# Mutating a minibinder against a viral VRR-NUC domain

The target is a VRR-NUC domain-containing protein from a viral metagenome, and the sequence used may be just one domain of it.

Target sequence: MPATELVDPGGGGMTRWSEKEFEEYQAKRDRLAPLPRYSDLAGAGDPDEGPESKLQGKITKWAKEWGKPCLSFPRTAKVRSFLPEGWPDIVLILRGRVLFIELKAAKGRKSKEQIQMRLQFMALGHEIWEIRSYHAFISLVGASNQELGASKG

Starting binder, 89 residues: MTRRNRDRLRRAARALLDAIDLIDTGDEAETVERAADFLRTLAREMGDDELERIYRRFRRSYRRAGGDPEKKYDALEDSIDLLVDLARE

This is the structural model for those sequences.
Amino acid sequence: MPATELVDPGGGGMTRWSEKEFEEYQAKRDRLAPLPRYSDLAGAGDPDEGPESKLQGKITKWAKEWGKPCLSFPRTAKVRSFLPEGWPDIVLILRGRVLFIELKAAKGRKSKEQIQMRLQFMALGHEIWEIRSYHAFISLVGASNQELGASKG
Amino acid sequence: MTRRNRDRLRRAARALLDAIDLIDTGDEAETVERAADFLRTLAREMGDDELERIYRRFRRSYRRAGGDPEKKYDALEDSIDLLVDLARE
């Protein structure tokens, strides 16, 4: 890829990039912070948050406040009948990342259909994160620290 | 990890999932044993210490479940999760 001349109209002089410097900048800019381990979040001993609907509400409020696209269906929503069995509760779009999230109460377990869906997702390169607390959710999205380092919007 | 070994890990997870179907009827013993033997064989062939640890953890937790269907389910689900996590990398 040819070197690109970078100009900062706000106050800097012109800067020339070698091909290698530009490639390194692109790689660094595109690299995302590693996500936590699934087992660390799924097995967290966080306080009981009560019903899943309360946790769902906290997460959707977070997504609205931070301006992140978030698809979330309450468990009683009529539209859920259009979803495959075991489909995750939340689809959250972050910079360079799509998170699929299954919410569970403190003692909830995955149904067989949810286990099967996770197997299918992982075979296609996608995780379904099991989240039992708002703290675990914040840990998950905070690992994408570029999102939390940006202004709300 | 190779694509072939990743696929084999997913097949092991599927075998454990098949055992879950049988817990409520009490017919899972043969399916569990076949799945565990496949997992042990795979661990030996891959020479993977993490997979060996997953196998041993499963055997221990499943044995500790005794006849309790809830604890059997938990042991199977836990092992499936660990296998899928390992297959991710």

The site centres on a target helix carrying Lys112, Ile115, Gln116, Arg118, Leu119 and Met122. Arg109 and Lys110 lie in the loop before it, with Glu127, Glu130 and Tyr38 nearby. The binder meets it with helix 1 (including positions 10 to 21) and helix 4 (including 70 to 88).

All structures and outcomes here are predicted by computer, and none is measured. Each step is compared with the parent sequence, the best design so far. Mutated residues always belong to the binder, and their contact partners to the target.

## Step 1: Glu70→Gln/Asp74→Leu/Glu77→Arg/Val84→Ile

Q: Glu70 and Asp74 form salt bridges with target Arg109, Glu77 forms one with Lys110, and Val84 rests on Arg118 and Met122. How does the variant fare?

A: It ranks far lower, with no reliable binding pose. Removing three acids and adding an arginine probably suits the positively charged loop poorly.

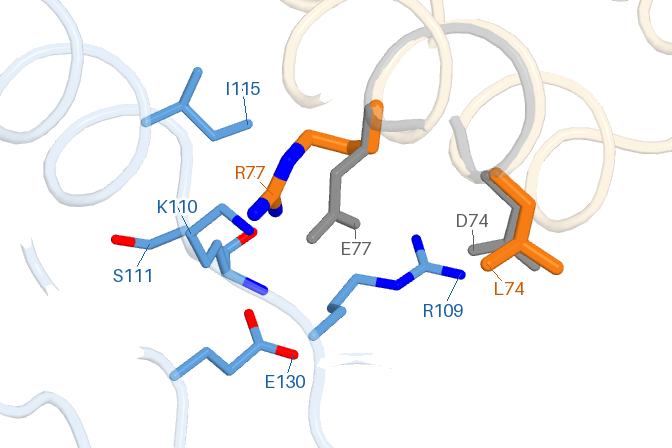
Glu77→Arg and Asp74→Leu, overlaid on the parent pose near Arg109 and Lys110, with old side chains gray, new ones orange and target residues blue. The close-ups each come from a single predicted structure, whose polar contacts are dashed; the text goes by what most predictions agree on, which may be fewer bonds.

## Step 2: Arg10→Met/Tyr73→Arg/Ile80→Asp/Val84→Gln

Q: Arg10 and Tyr73 hydrogen-bond to the target backbone, at Met122 and at Lys110 and Lys112 respectively. Ile80 touches Ile115, and Val84 touches Arg118 and Met122. What happens?

A: The ranking drops steeply, and the binder cannot be placed confidently. Arg73 may be repelled by the basic loop, while Asp80 would put a charge against nonpolar Ile115.

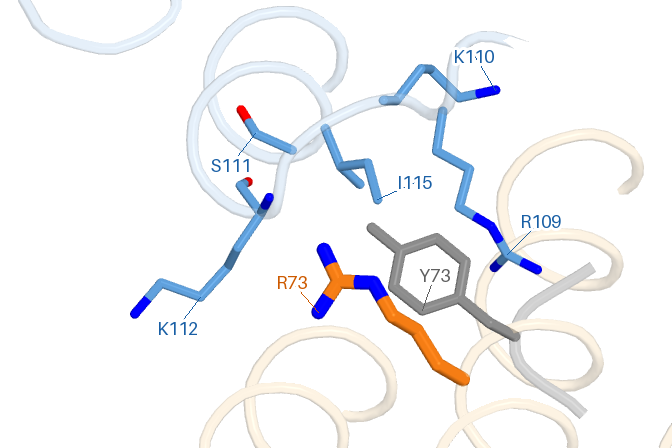
Tyr73→Arg beside target Arg109, Lys110 and Lys112.

## Step 3: Asp21→Asn/Glu77→Leu/Asp81→Glu

Q: Asp21 pairs with target Lys112, Glu77 with Lys110, and Asp81 with Lys110 and Arg118. What follows from changing all three?

A: The variant ranks much lower and has no dependable pose. Two acids disappear and the third lengthens, which may disrupt charge pairing, though no single mutation can be blamed.

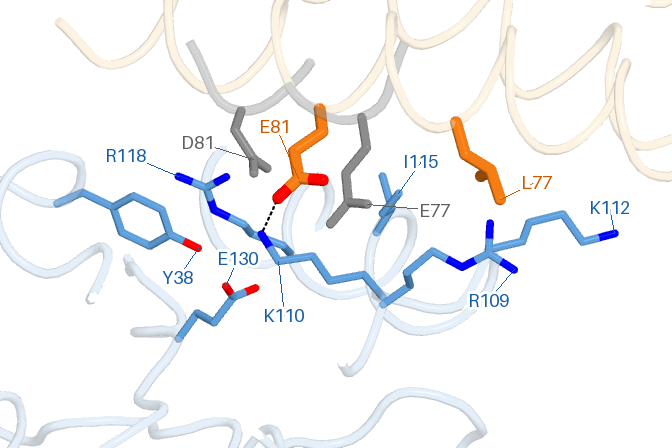
Asp81→Glu and Glu77→Leu with target Lys110, Ile115 and Arg118.

## Step 4: Leu17→Tyr/Glu70→Ile/Tyr73→Glu/Ile80→Arg

Q: Leu17, Tyr73 and Ile80 all lie against target Ile115, while Glu70 pairs with Arg109. Where does this combination rank?

A: Far below the parent sequence, without a trustworthy pose. The packing around Ile115 plausibly suffers from a bulkier ring and two new charges.

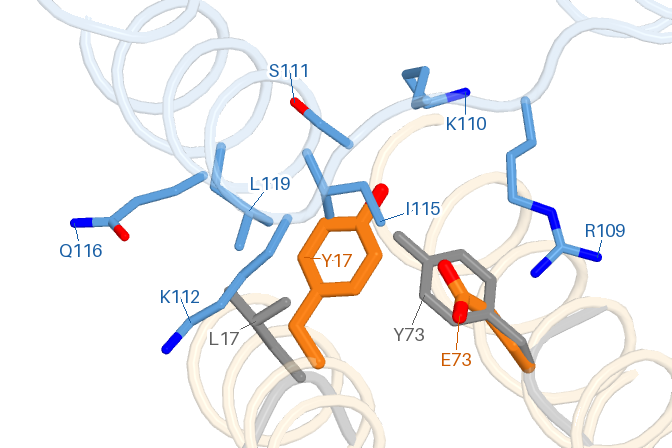
Tyr73→Glu and Leu17→Tyr, overlaid on the parent pose around Lys112, Ile115 and Gln116.

## Step 5: Arg14→Trp/Glu70→Asp/Tyr73→Glu/Arg88→Lys

Q: Arg14 grazes target Gln116, Glu70 and Tyr73 meet Arg109, and Arg88 forms a salt bridge with Glu127. What is the result?

A: A much lower rank, with the pose unresolved. Positions 70 and 88 keep their charges, so suspicion leans toward the lost tyrosine or the large tryptophan.

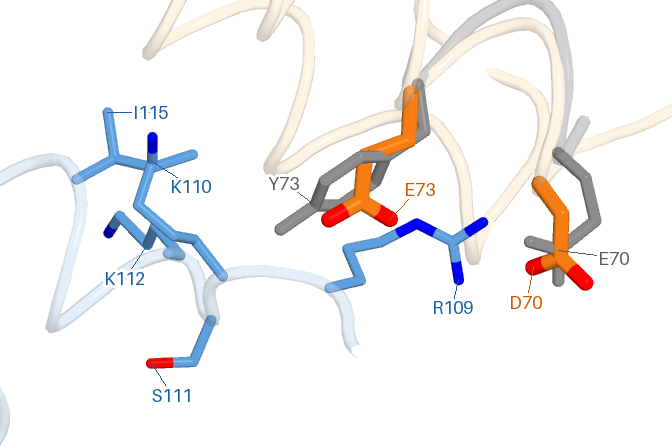
Tyr73→Glu and Glu70→Asp near target Arg109 and Lys110.

## Step 6: Glu77→Met/Ile80→Val/Asp85→Tyr

Q: Glu77 contacts target Lys110 and Ile115, Ile80 also touches Ile115, and Asp85 sits near the like-charged Glu127. Higher or lower?

A: Far lower. No convincing complex emerges, so contacts cannot explain it, but any relief of repulsion at position 85 is evidently not enough.

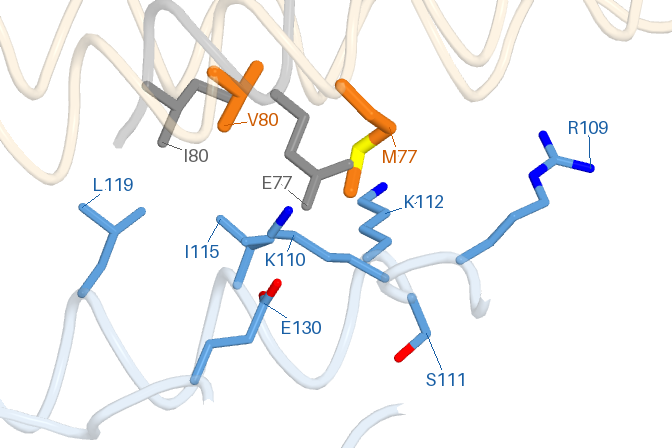
Glu77→Met and Ile80→Val beside target Lys110 and Ile115.

## Step 7: Leu17→Tyr/Val84→Met/Asp85→Tyr/Arg88→Val

Q: Leu17 lies on target Ile115 and Gln116, Val84 and Arg88 touch Met122, and Asp85 is near Glu127. How do these replacements do?

A: They rank far lower, leaving the placement uncertain. Three side chains grow, which could crowd the interface.

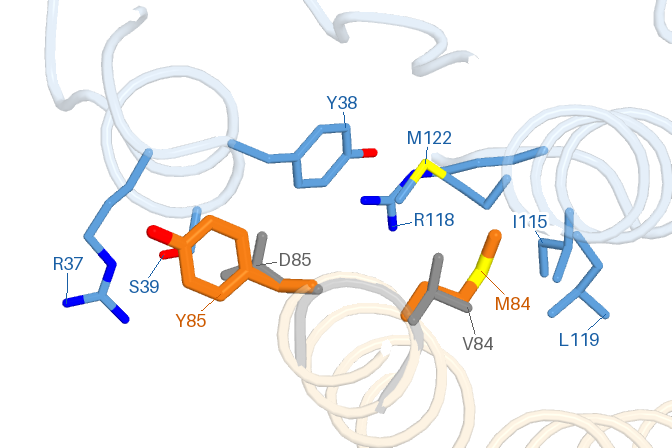
Asp85→Tyr and Val84→Met, overlaid on the parent pose near Tyr38, Arg118 and Met122.

## Step 8: Leu17→Ile/Tyr73→Phe/Arg88→Asn

Q: Leu17 touches target Ile115, Tyr73 hydrogen-bonds to the backbone of Lys110 and Lys112, and Arg88 pairs with Glu127. What do these mutations do?

A: They send the design far down the ranking, with no credible pose. Phenylalanine lacks the hydroxyl that presumably makes those backbone bonds, though the other two changes may also matter.

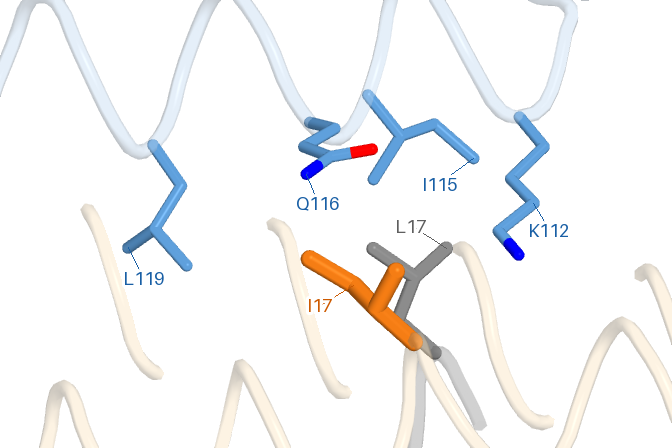
Leu17→Ile beside target Ile115, Gln116 and Leu119.

## Step 9: Glu70→Asp/Glu77→Leu/Asp81→Glu/Val84→Ala

Q: Glu70 pairs with target Arg109, Glu77 and Asp81 with Lys110, and Val84 covers Arg118 and Met122. How does this set compare?

A: It ranks much lower and lacks a reliable pose. It shares Leu77 and Glu81 with step 3, but neither step separates their effects.

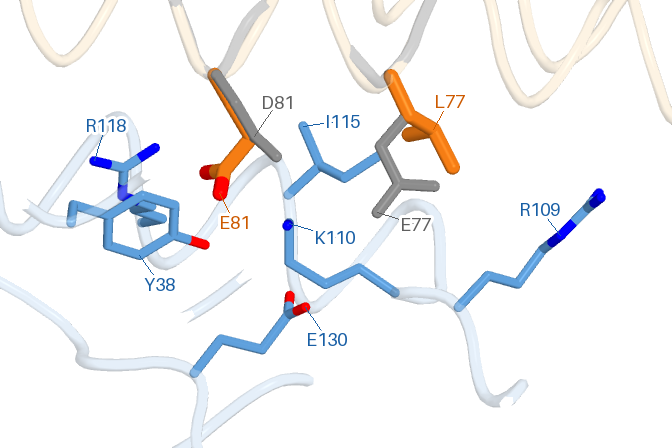
Asp81→Glu and Glu77→Leu, overlaid on the parent pose near Lys110 and Arg118.

## Step 10: Arg14→Gln/Arg88→Gln/Glu89→Asp

Q: Arg14 only brushes target Gln116, Arg88 contacts Met122 and Glu127, and Glu89, in the terminal loop, has no steady partner. What is the outcome?

A: The variant ranks higher and becomes the parent sequence. Gln14 hydrogen-bonds to Gln116 and lies against Leu119, Gln88 hydrogen-bonds to Glu127, and Asp89 just reaches Arg37. Binder Ala13 also meets Leu119, and Asp85 bonds to the backbone of Ser39. Trading two arginines for neutral hydrogen-bonding groups may suit this basic surface, but the credit is shared.

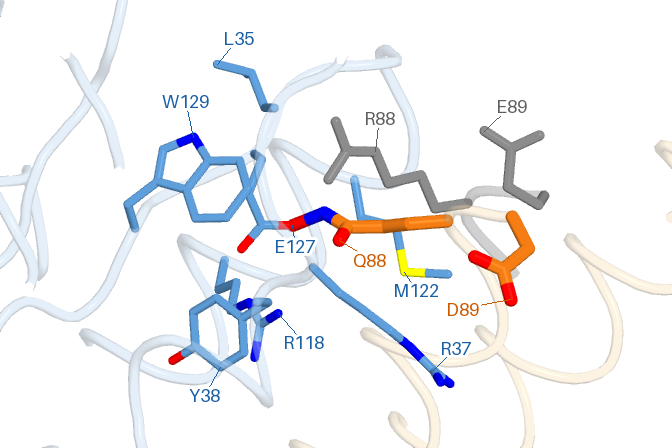
Arg88→Gln and Glu89→Asp near target Arg37, Met122 and Glu127.

## Step 11: Glu70→Arg/Tyr73→Phe/Glu77→Asp

Q: In this parent, Glu70 makes a backbone hydrogen bond with target Arg109, Tyr73 bonds to the backbone of Lys110 and Lys112, and Glu77 pairs with Lys110. What changes?

A: The rank falls sharply. Arg70 sits beside the like-charged Arg109, and Phe73 keeps its packing but loses the hydrogen bonds. Asp77 retains the salt bridge but not its bond to the Lys110 backbone. Repulsion and a looser hold on the loop are likely causes.

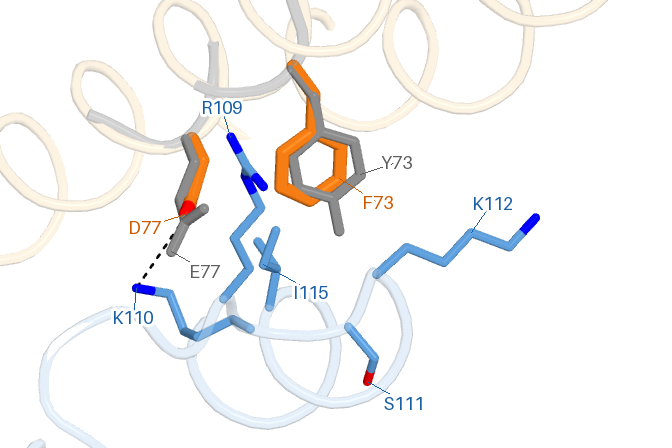
Tyr73→Phe and Glu77→Asp against target Arg109, Lys110 and Ile115.

## Step 12: Asp81→Glu/Leu86→Lys/Ala87→Leu

Q: Asp81 bridges target Lys110 and Arg118, while Leu86 and Ala87 skim Arg37 and Met122 respectively. How does the design respond?

A: It ranks far lower. Leu87 packs against Met122 and Lys86 finds no steady partner. Glu81 still touches Lys110 but loses both salt bridges, and new ones elsewhere do not rescue the design. Side-chain length seems to matter at 81, even with the charge preserved.

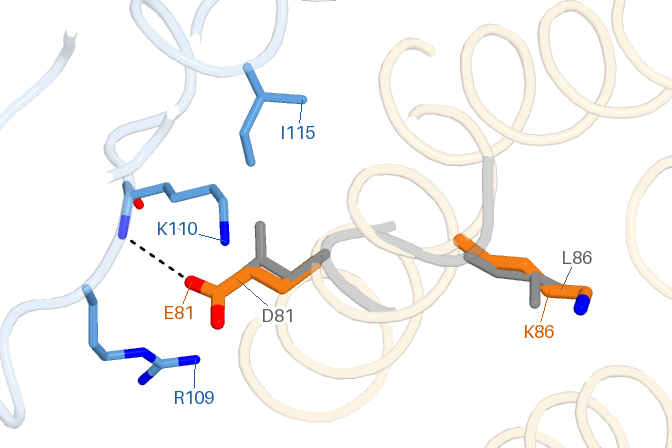
Asp81→Glu and Leu86→Lys, with the parent overlaid on the new pose and target Arg109, Lys110 and Ile115 drawn.

## Step 13: Asp24→Phe/Val84→Glu/Ala87→Phe

Q: Asp24 has no steady contact, Val84 rests on target Arg118 and Met122, and Ala87 is just within reach of Met122. Where does this land?

A: Much lower, with no dependable pose. A glutamate and an aromatic ring may be too much to fit beside Met122.

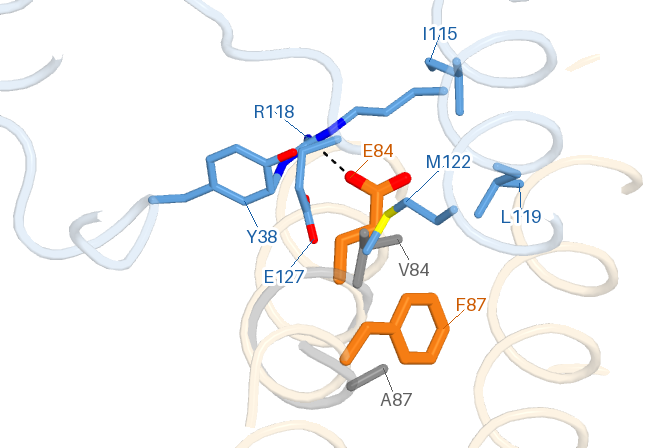
Val84→Glu and Ala87→Phe near target Arg118 and Met122.

## Step 14: Gln14→His/Tyr73→Gln/Val84→His

Q: Gln14 bonds to target Gln116, Tyr73 holds the loop backbone, and Val84 touches Arg118 and Met122. What comes of these swaps?

A: The variant ranks far lower and cannot be positioned with confidence. All three newcomers can hydrogen-bond, but their shapes probably fit less well.

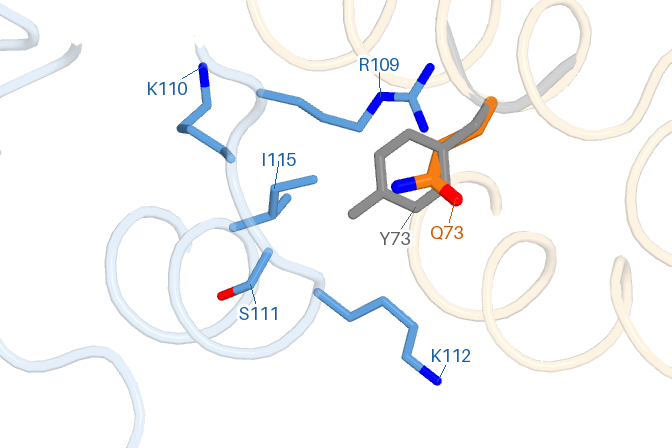
Tyr73→Gln, overlaid on the parent pose beside Arg109, Lys110 and Lys112.

## Step 15: Asp21→Gln/Ile80→Ser/Gln88→Asn

Q: Asp21 pairs with target Lys112, Ile80 touches Ile115, and Gln88 bonds to Glu127. Does the rank rise or fall?

A: It falls, and the pose shifts. Gln21 bonds to the Lys112 backbone in place of the salt bridge, while Ser80 and Asn88 make no steady contact. Binder Arg10 loses its packing on Met122 and Ala123. Asparagine may be too short to reach Glu127.

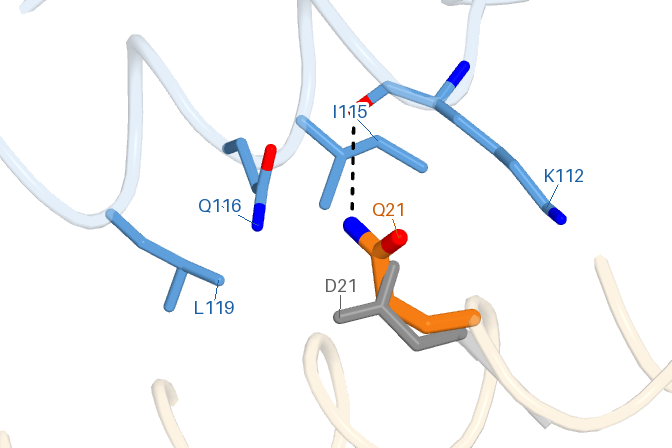
Asp21→Gln near target Lys112 and Ile115, with the parent overlaid on the new pose.

## Step 16: Ile20→Arg/Tyr73→Asn/Asp74→His/Asp81→Arg

Q: Ile20 grazes target Lys112 and Ile115, Tyr73 and Asp74 contact Arg109, and Asp81 bridges Lys110 and Arg118. What is predicted?

A: A far lower rank and a different pose. Asn73 and His74 have no steady partners, Arg81 lands on Ala123, and Arg20 pairs with Glu127 near the like-charged Arg118. The added positive charge probably helps dislodge the binder.

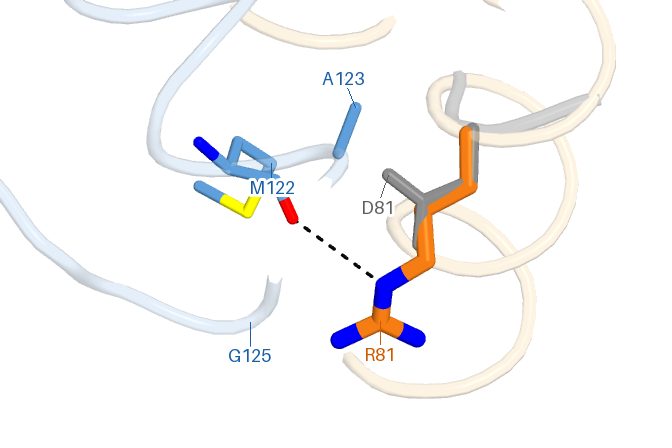
Asp81→Arg near target Met122 and Ala123, with the parent overlaid on the new pose.

## Step 17: Phe38→Lys/Glu77→Leu/Ile80→Ala/Val84→Ala

Q: Binder Phe38, in helix 2, has no steady target contact. Glu77 pairs with Lys110 but lies near Glu130, Ile80 touches Ile115, and Val84 touches Arg118 and Met122. How does this compare?

A: It ranks higher and takes over as the parent sequence. Leu77 packs against Lys112 and Ile115, Ala80 brushes Ile115, Ala84 rests on Arg118, and Lys38 stays off the interface. Binder Asp78 gains a salt bridge with Arg109, and Arg10 reaches Leu119, while Tyr73 loses its packing on Arg109.

The alanines may let the helices settle closer, with leucine supplying nonpolar contact. Leu77 and Ala84 both appear in step 9, so context matters, perhaps including the retention of Asp81 here.

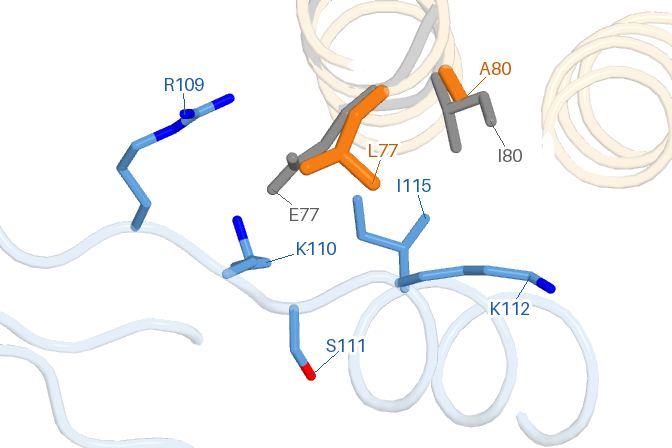
Glu77→Leu and Ile80→Ala near target Lys112 and Ile115, with the previous parent overlaid on the new pose.

## Step 18: Arg10→His/Gln14→Glu/Asp74→Glu/Asp85→Glu

Q: Arg10 now spans target Leu119, Met122 and Ala123, and Gln14 bonds to Gln116. Asp74 and Asp85 pair with Arg109 and Arg118 respectively. What is the effect?

A: The design ranks lower. His10 contacts only Leu119, and Glu14 loses the Gln116 bond. Neither Glu74 nor Glu85 keeps its salt bridge, and binder Asp81 loses its link to Arg118. The longer acids seem to misplace their charges, although the helix 1 changes may contribute.

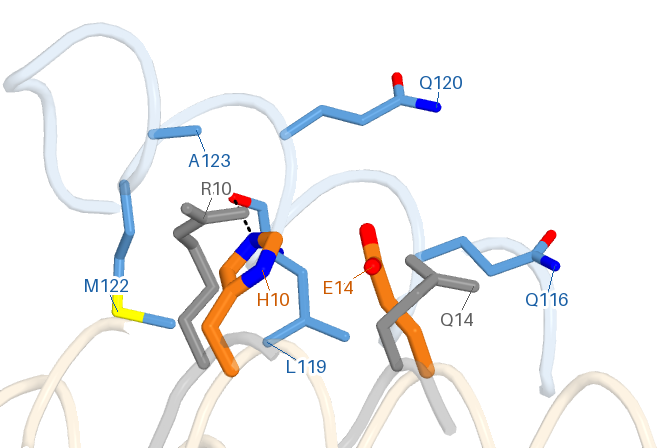
Arg10→His and Gln14→Glu beside target Gln116, Leu119 and Met122.

## The resulting design

The best design comes from step 17 and carries Arg14→Gln/Phe38→Lys/Glu77→Leu/Ile80→Ala/Val84→Ala/Arg88→Gln/Glu89→Asp. It ranks far higher than the start, with a confidently predicted interface.

Final sequence: MTRRNRDRLRRAAQALLDAIDLIDTGDEAETVERAADKLRTLAREMGDDELERIYRRFRRSYRRAGGDPEKKYDALLDSADLLADLAQD

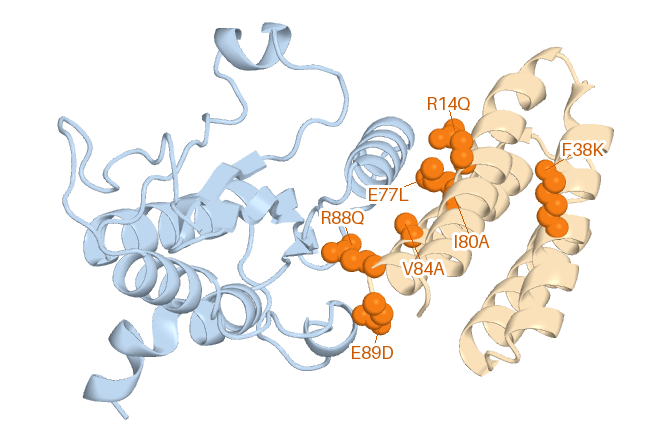
The final complex, with the target pale blue, the binder pale orange and side chains that differ from the start as orange spheres.

## What this target wants

The predictions favor short acids facing the target's basic residues. Binder Asp21 meets Lys112, Asp74 and Asp78 meet Arg109, Asp81 bridges Lys110 and Arg118, Asp85 meets Arg118, and Asp89 meets Arg37.

Along the target helix, they favor nonpolar packing from binder Leu17 and Leu77 on Ile115, with small alanines at 13, 80, 84 and 87. Binder Arg10 lies across Leu119, Met122 and Ala123. Neutral glutamines suit position 14, bonding to target Gln116, and position 88, bonding to Arg118 and the Ile128 backbone.

The predictions argue against positive charge facing target Arg109 and Lys110, glutamate in place of binder Asp81, and larger side chains at 84 and 87. Every variant replacing binder Tyr73 ranks far lower, so keeping it is prudent, although it is not among the final design's main contacts. Because the mutations come in groups, each of these preferences remains an inference.